**Binder design against the sensory kinase BarA: the interface, variant by variant**

The target is a sequence from the hybrid sensory histidine kinase BarA of Bythopirellula, possibly a single domain of the protein. BarA belongs to the two-component signalling systems with which bacteria sense their surroundings.

Target sequence: MQVSQTLQPIYSVFGDNPNLAELVEIFVSELPQRVETLQSHAEVEDWESLSRVAHQLNGNASSYGFPQLSTLAARIEYACRGENSSDEILRSLDNFVEQCELVRAGAAA

The site is largely helical. Along it lie greasy residues (Leu20, Leu23, Ile26), acids (Glu22, Glu25, Glu30) and bases (Arg34, Arg52), with Phe14 and Asn17 in loops and Ser63 and Tyr64 at another edge. The binder is a 71-residue miniprotein that meets this surface with two helices.

Starting binder sequence: MTELEEERRKLRSFLAGMREDNKEYEELQKKKKGGLTAEEERRYLILEDALDGAPSEAIEMVFEIEALERQ

Modelled complex:
Amino acid sequence: MQVSQTLQPIYSVFGDNPNLAELVEIFVSELPQRVETLQSHAEVEDWESLSRVAHQLNGNASSYGFPQLSTLAARIEYACRGENSSDEILRSLDNFVEQCELVRAGAAA
Amino acid sequence: MTELEEERRKLRSFLAGMREDNKEYEELQKKKKGGLTAEEERRYLILEDALDGAPSEAIEMVFEIEALERQ
Repeated sequence: MQVSQTLQPIYSVFGDNPNLAELVEIFVSELPQRVETLQSHAEVEDWESLSRVAHQLNGNASSYGFPQLSTLAARIEYACRGENSSDEILRSLDNFVEQCELVRAGAAA
Repeated sequence: MTELEEERRKLRSFLAGMREDNKEYEELQKKKKGGLTAEEERRYLILEDALDGAPSEAIEMVFEIEALERQ
């Protein structure tokens, strides 16, 4: 029983910059839709589109101060380009989605 | 209205446009499964390019705001 294990929320490295707060909030608010887009491409095995959206998320996550997401998006991108099984691609996508669920606007208390 | 408030207004307007562009892009992304017209494909690529560049544009506006805050 692992009731005490809680994944930590992920905040932007820019979360305490008031001038960037709205940018971060927009990225975080749109992230669920971006995840749905990735999952839609994966569902129909459109690995080219999946890789392209993952590439954009790699850059955007980096720009808005989420290096953890950027790293995971890059892994999706590279999995799609390699000679990997769909199971390996889907595992990289699942890892990204799990981390997206931890993402919060604002800054750590 | 101060110069700082004007620059903040400009950033807010840019972000509102970015939200609208995001909305249209996602609608086209959903529609892509069933096929896009040539006009829709052109629009999709224009939005994709704009949204890819939007973070850098927004950050440059923030640098201008921060410069005004220092003065």

All structures and binding effects described here are computed predictions; none has been measured in a laboratory. Each variant is compared with the current lead, which is at first the starting design.

1. The first variant carries four mutations. On helix 1, Lys32Leu replaces a lysine lying near the target's Arg52, a like charge. On helix 2, Pro55Lys replaces a proline resting against Ser63 and Tyr64, Ile59Ala trims a side chain grazing Leu20, Leu23 and Ser63, and Glu69Phe removes a hydrogen bond to Asn19. With these mutations, the binder is predicted to bind the target far less avidly, and the lead stands. The model settles on no reliable placement, so there are no new contacts to read. Lost nonpolar surface at 59 may contribute, but the four effects cannot be separated.

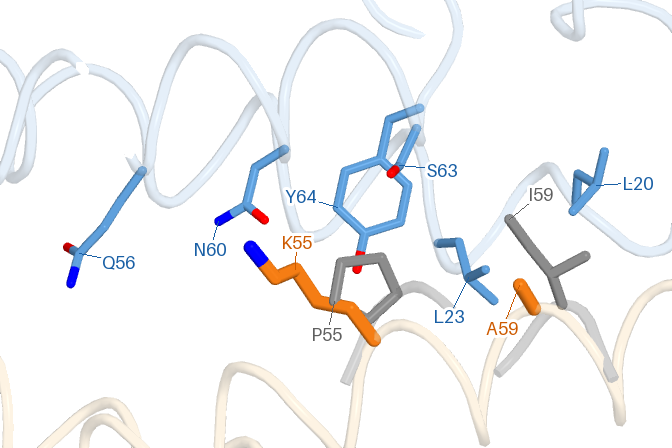
Close-up of Pro55Lys and Ile59Ala, laid onto the earlier design's pose, with the old side chains gray, the new ones orange and target residues including Leu23, Ser63 and Tyr64 blue. Each close-up shows one of several predicted models, with close polar atoms joined by dashes; some don't hold up in repeat predictions, and the text doesn't count them.

2. Three mutations fall on helix 1: Leu11Ile, where leucine brushes the target's Asn19 and Leu23; Asn22Asp, where asparagine lies against Glu30; and Lys33Leu, where lysine hydrogen-bonds to Ser40. The fourth, Ala54Ser, is on helix 2 at a position without steady target contact. What happens to predicted binding is that it goes down, and the lead is kept. The pose is too uncertain to show new contacts. Asp22 would bring a negative charge towards the target's Glu30, a plausible but unisolated handicap.

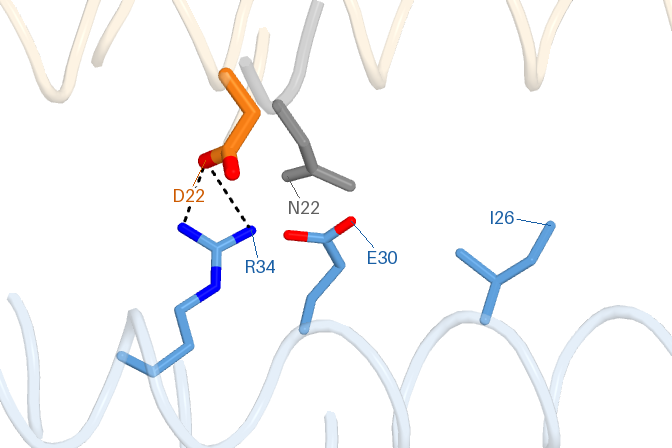
Close-up of Asn22Asp with the target's Ile26, Glu30 and Arg34.

3. Two mutations on helix 1 come next. Arg19Lys replaces an arginine that lies along the target's Ile26, and Gln29Lys replaces a glutamine in contact with Thr37. If both go ahead, the current lead is expected to remain the better binder of the target. No dependable pose emerges for either lysine. Both keep or add positive charge, and the contacts do not explain which one matters.

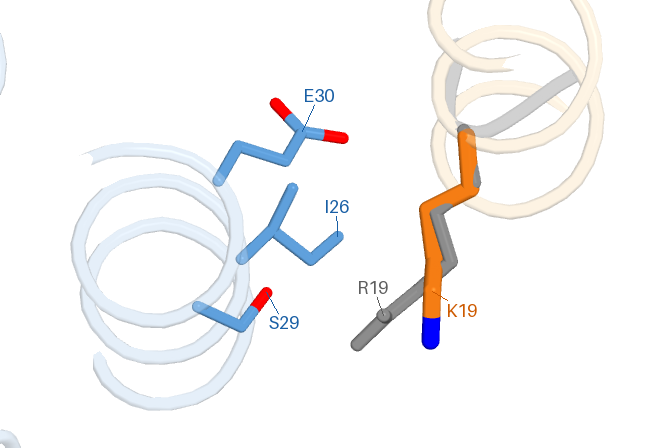
Close-up of Arg19Lys with the target's Ile26, Ser29 and Glu30.

4. Consider Arg8Leu, a single mutation near the start of helix 1, where the arginine has no steady contact with the target. It is predicted to worsen binding greatly, so the lead does not change. The placement of the variant is unreliable, and the contacts offer no explanation for so large an effect from a residue outside the mapped interface.

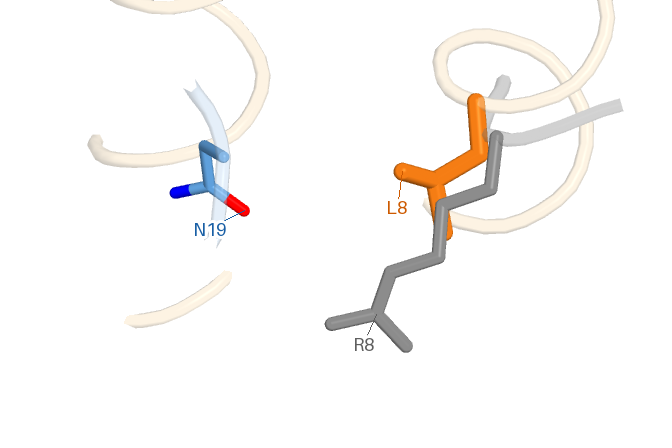
Close-up of Arg8Leu with the target's Asn19.

5. Four mutations fall on helix 2. Glu48Arg replaces the partner of the target's Arg52 in a salt bridge; Pro55Ser alters the contact with Ser63 and Tyr64; Ile59Phe enlarges the side chain grazing Leu20, Leu23 and Ser63; and Glu66Asp shortens a residue hydrogen-bonded to Asn17. In this model, the changes appear to leave the binder much worse at binding the target, and the lead stands. No new contacts can be trusted. Arg48 would set positive charge against the target's Arg52, a likely contributor among four.

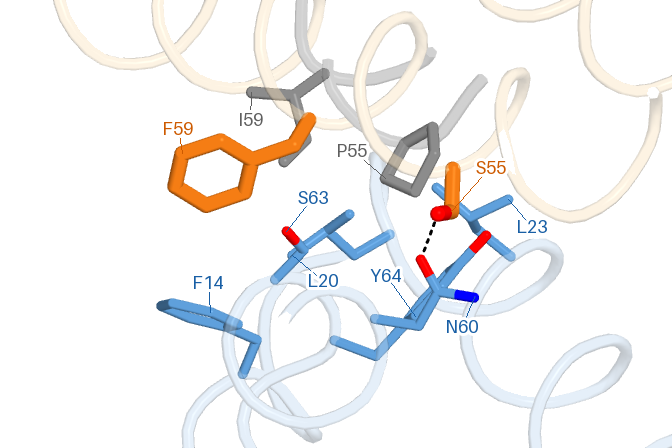
Close-up of Pro55Ser and Ile59Phe with target residues including Phe14, Leu23, Ser63 and Tyr64.

6. Two mutations on helix 1 are Glu26Leu and Lys33Glu. Glu26 lies against the target's Gln33 and forms a salt bridge with Arg34; Lys33 hydrogen-bonds to Ser40. With this pair, the binder is predicted to bind the target more avidly, and the variant becomes the current lead. Leu26 now touches Glu30, Gln33 and Arg34, while Glu33 keeps the bond to Ser40. Nearby, Met18 gains Leu23 and Tyr64, and Arg19 gains Glu22. Removing an acid from beside the target's Glu30 may help, though the two mutations are not yet separated.

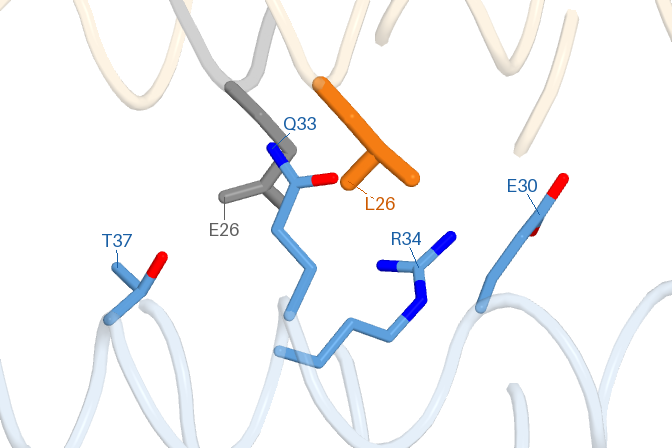
Close-up of Glu26Leu with the target's Glu30, Gln33, Arg34 and Thr37.

7. The next variant returns helix 1 to its earlier acid with Leu26Glu, replacing the leucine that touches Glu30, Gln33 and Arg34. On helix 2 it adds Pro55Lys, at the contact with Ser63 and Tyr64; Ile59Val, at a side chain now resting on Phe14 and Leu23; and Val62Ile, at one resting on Asn19 and Leu20. The effect on target engagement is a large predicted reduction relative to the lead, which is retained. The model gives no firm pose. Valine's smaller surface at 59 may play a part, but nothing here isolates it.

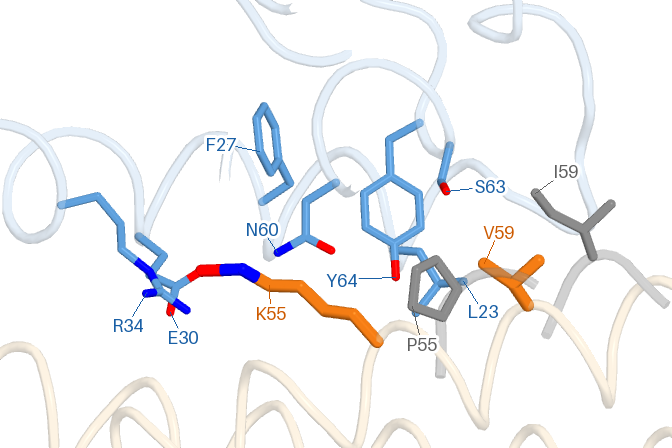
Close-up of Pro55Lys and Ile59Val with target residues including Leu23, Asn60, Ser63 and Tyr64.

8. Glu27Ser lies on helix 1, where the glutamate makes no steady target contact. Glu66Leu lies on helix 2, where the glutamate hydrogen-bonds to the target's Asn17. Together they are predicted to worsen binding greatly, and the lead is unchanged. The new side chains have no trustworthy positions. Leucine cannot replace a side-chain hydrogen bond to Asn17, which may account for part of the loss; the share due to Ser27 is unknown.

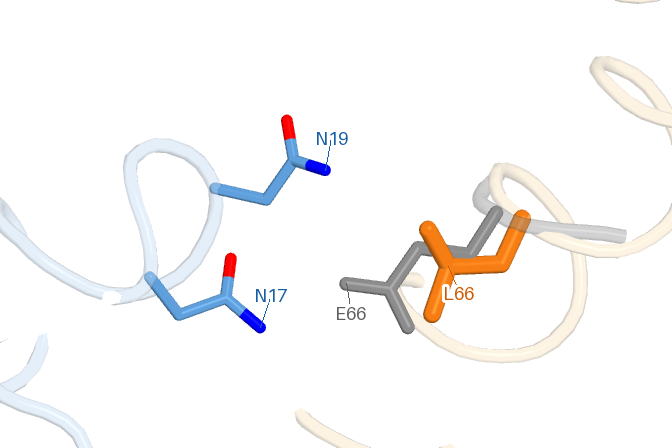
Close-up of Glu66Leu, laid onto the earlier design's pose, with the target's Asn17 and Asn19.

9. Four mutations change helix 1. Leu11Thr affects a side chain brushing Asn19; Arg19Asn affects one that touches Ile26 and forms salt bridges with Glu22 and Glu25; Lys30Tyr affects one grazing Gln33; and Glu33Phe affects the hydrogen bond to Ser40. With all four, the binder is expected to bind the target far less avidly, and the lead stays in place. No new contact is modelled with confidence. Asn19 has no charge with which to answer the target's two glutamates, a probable cost among several.

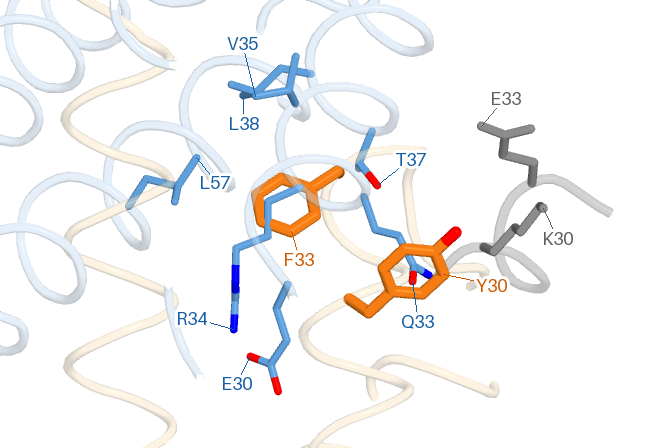
Close-up of Lys30Tyr and Glu33Phe, laid onto the earlier design's pose, with target residues including Gln33, Arg34 and Thr37.

10. Gln29Leu is a single mutation on helix 1. The glutamine both touches and hydrogen-bonds to the target's Thr37. What happens to binding, by prediction, is that it goes down, so the lead is not replaced. Leu29 only grazes Thr37. Elsewhere, Leu26 loses Glu30, and Ile59 loses Phe14 and Leu23. The likely reason is polarity: leucine's side chain cannot hydrogen-bond to the threonine.

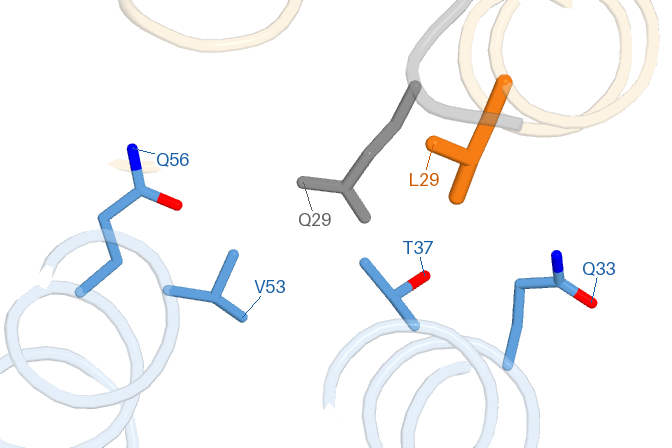
Close-up of Gln29Leu with the target's Gln33, Thr37, Val53 and Gln56.

11. On helix 1, Leu15Gln replaces a leucine lying against the target's Glu22 and Ile26, Gln29Arg replaces the partner of Thr37, and Glu33Asp shortens the partner of Ser40. On helix 2, Ile59Pro replaces a side chain resting on Phe14 and Leu23. If these go ahead, the current lead is predicted to be much the better binder, and it is kept. The pose is not dependable. Proline tends to disrupt a helix, so Pro59 is a reasonable suspect, but only one of four.

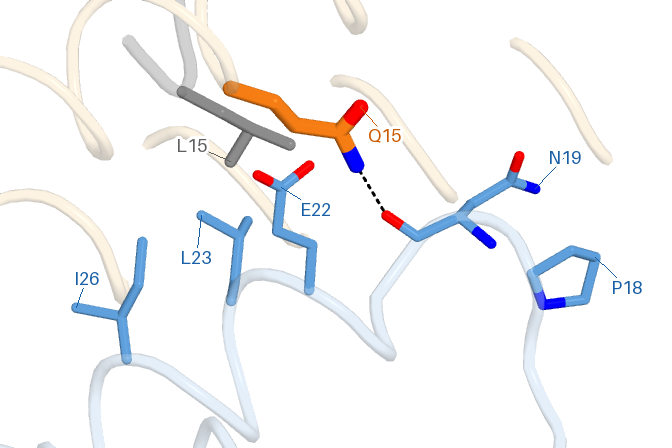
Close-up of Leu15Gln with target residues including Glu22, Leu23 and Ile26.

12. Leu26Glu now stands alone on helix 1, replacing the leucine that touches the target's Glu30, Gln33 and Arg34. In this model, it appears to leave the binder worse at binding the target, and the lead holds. Glu26 keeps only Gln33. Met18 loses Tyr64, Arg19 loses Glu22, and Ile59 exchanges Phe14 for Ser63. An acid close to the target's Glu30 is probably unwelcome. As a single change, this supports Leu26 as a contributor to the earlier gain.

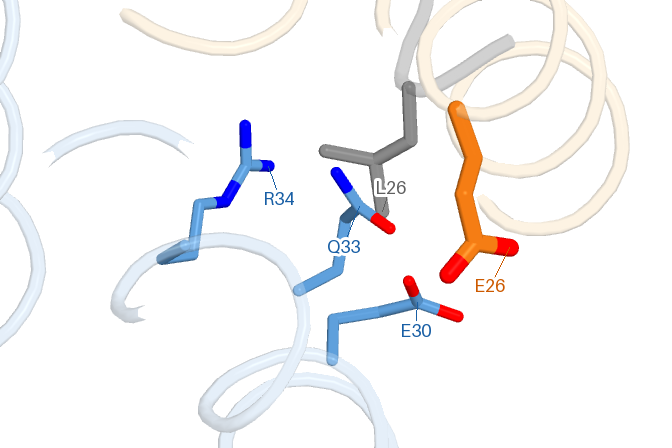
Close-up of Leu26Glu with the target's Glu30, Gln33 and Arg34.

13. Helix 1 receives four mutations: Leu11Asn, at the side chain brushing Asn19; Met18Val, at one touching Leu23, Ile26 and Tyr64; Arg19Val, at one touching Ile26 and paired with Glu22 and Glu25; and Glu33Ser, at the hydrogen bond to Ser40. The effect on target engagement is a large predicted reduction relative to the lead, which remains. No settled placement is found. Val19 would forfeit the charge pairing with the target's glutamates, though the other three mutations may matter as much.

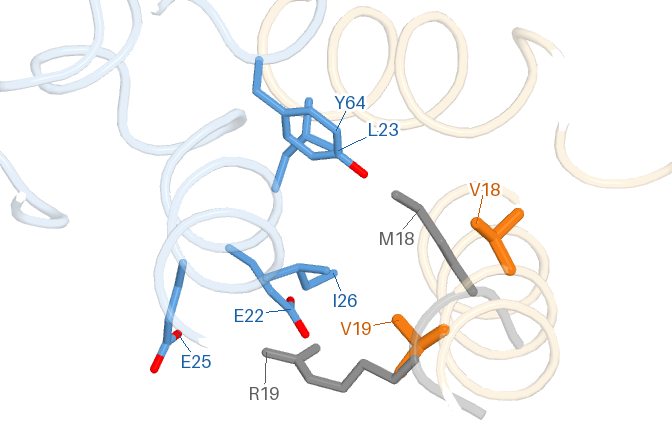
Close-up of Arg19Val and Met18Val, laid onto the earlier design's pose, with the target's Glu22, Leu23, Glu25, Ile26 and Tyr64.

14. Met18His and Leu26Glu are paired on helix 1. The methionine touches the target's Leu23, Ile26 and Tyr64; the leucine touches Glu30, Gln33 and Arg34. This pair is predicted to worsen binding, and the lead is unchanged. His18 hydrogen-bonds to Glu30 but gives up all three former contacts, and Glu26 again keeps only Gln33. Since Leu26Glu alone is also predicted to weaken binding, the result does not show what His18 does by itself.

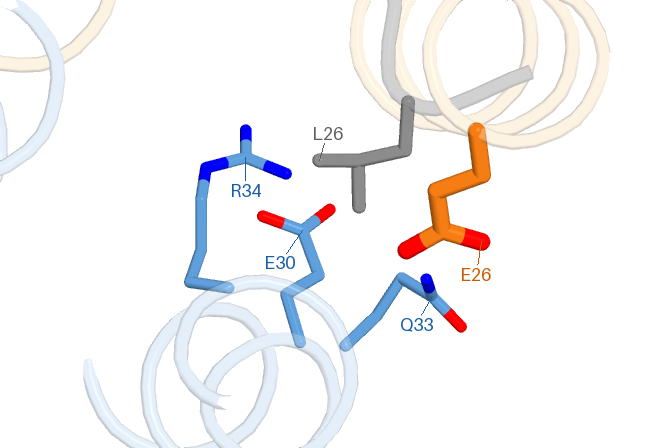
Close-up of Leu26Glu with the target's Glu30, Gln33 and Arg34.

15. Leu26Phe is a single mutation at the same helix 1 position, where the leucine lies against the target's Glu30, Gln33 and Arg34. With it, the binder is predicted to bind the target far more avidly, and the variant becomes the current lead. Phe26 touches the same three residues, so the list of contacts does not itself explain the gain. A larger, aromatic surface over the same patch is a plausible reason.

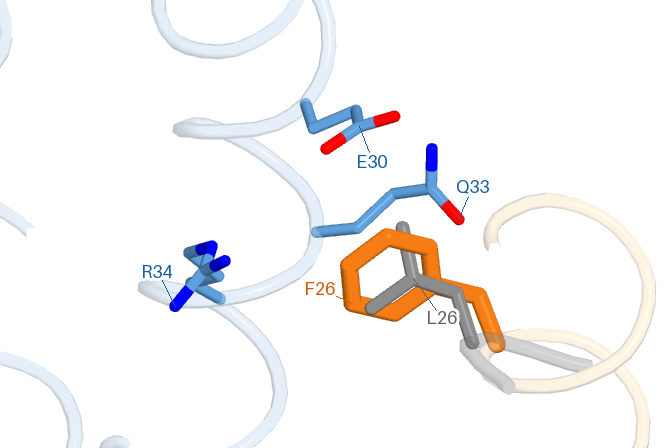
Close-up of Leu26Phe with the target's Glu30, Gln33 and Arg34.

16. Arg19Glu reverses the charge of a helix 1 residue that touches Ile26 and forms a salt bridge with the target's Glu22. Leu51Arg, on helix 2, replaces a leucine grazing Arg34 and Asn60. If both go ahead, the current lead is expected to be much the better binder, and it stays. Glu19 still touches Ile26 but now faces Glu22 as a like charge. Arg51 gains a salt bridge with Glu30 yet sits near Arg34. Repulsion at either position may be responsible.

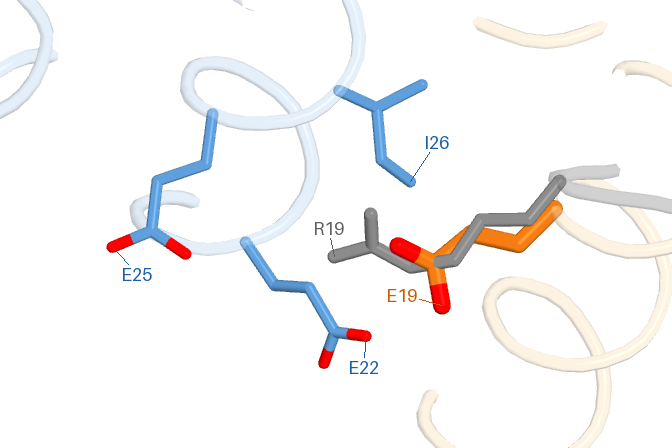
Close-up of Arg19Glu with the target's Glu22, Glu25 and Ile26.

17. Asn22Met, on helix 1, replaces an asparagine that touches and hydrogen-bonds to the target's Glu30. Leu51Ala, on helix 2, trims the leucine grazing Arg34 and Asn60. What happens to predicted binding is that it stays about where it was, and the lead is not replaced. Met22 still lies against Glu30 without the hydrogen bond, and Ala51 grazes only Asn60. Peripheral contacts may simply count for little here, although opposing effects could also cancel.

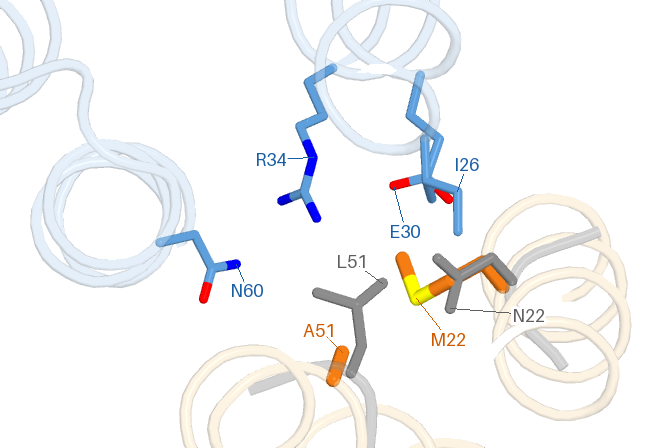
Close-up of Asn22Met and Leu51Ala with the target's Ile26, Glu30, Arg34 and Asn60.

18. Both mutations are on helix 2: Leu51Met, at the side chain grazing Arg34 and Asn60, and Glu69Arg, at the hydrogen bond to the target's Asn19. In this model, they appear to leave the binder about as good at binding the target as before, and the lead stands. Met51 grazes Gln56 as well, Arg69 merely brushes Asn19, and Tyr25 gains a hydrogen bond to Gln56. That new bond may offset the lost one.

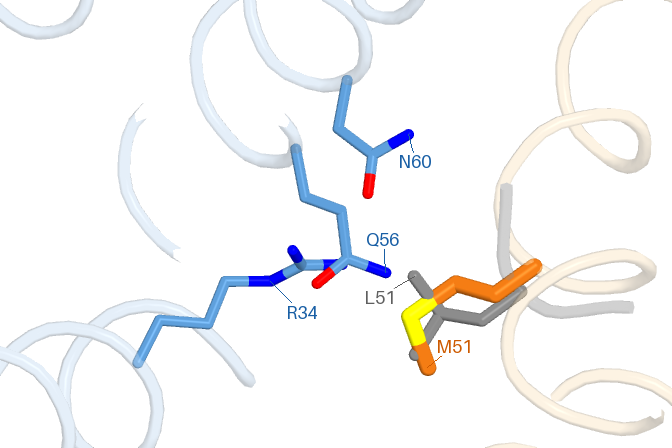
Close-up of Leu51Met with the target's Arg34, Gln56 and Asn60.

19. Four mutations fall on helix 1. Arg12Lys is at a position without steady target contact; Met18Leu replaces the side chain touching Leu23, Ile26 and Tyr64; Gln29Glu replaces the partner of Thr37; and Glu33Gln replaces a residue grazing Ser40. The effect on target engagement is a predicted improvement relative to the lead, and this variant takes its place. Leu18 keeps Ile26 alone, Glu29 touches Thr37 and hydrogen-bonds to His41, and the side chain of Gln33 hydrogen-bonds to the backbone of Ser40. The added polar contacts may outweigh those lost at 18, but no single mutation earns the credit.

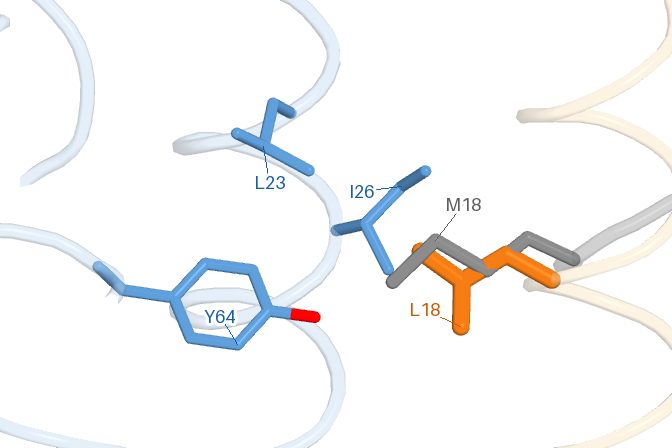
Close-up of Met18Leu with the target's Leu23, Ile26 and Tyr64.

This last variant is the overall best, predicted to bind far better than the starting design. It differs from it by Arg12Lys, Met18Leu, Glu26Phe, Gln29Glu and Lys33Gln.

Final binder sequence: MTELEEERRKLKSFLAGLREDNKEYFELEKKKQGGLTAEEERRYLILEDALDGAPSEAIEMVFEIEALERQ

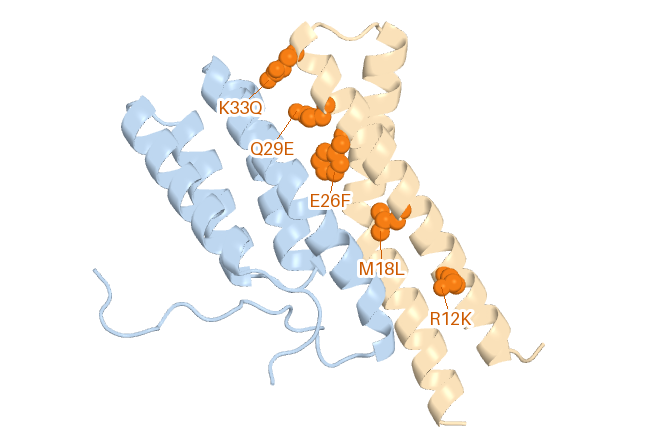
The whole final complex, with the target pale blue, the binder pale orange and the side chains that differ from the start shown as orange spheres.

What this target wants from a binder, as far as the predictions go, begins at position 26. There they favor a large nonpolar side chain against Glu30, Gln33 and Arg34: phenylalanine over leucine, and leucine over glutamate, each step supported by a single mutation. Position 29 favors a polar side chain that can reach Thr37 and perhaps His41; leucine alone weakens predicted binding, while lysine and arginine appear only in groups that lose. At 33, a longer polar side chain such as glutamine or glutamate suits Ser40, though no variant isolates it.

Other lessons are less certain because mutations came together. Arg19 fits the acidic pair Glu22 and Glu25, and every replacement there belongs to a weaker variant. Leu15 and a nonpolar residue at 18 suit the greasy strip around Ile26. On helix 2, the predictions favor keeping Glu48 opposite Arg52, Pro55 beside Ser63 and Tyr64, Ile59 near Phe14, Val62 over Leu20 and Glu66 at Asn17. Positions 22, 51 and 69 tolerate some changes.

What to avoid is chiefly an acid facing Glu30 from position 26 and, more tentatively, like charges near Glu22 or Arg52. Arg8 also deserves to be left alone: its loss is predicted to be costly, for reasons the contacts do not reveal.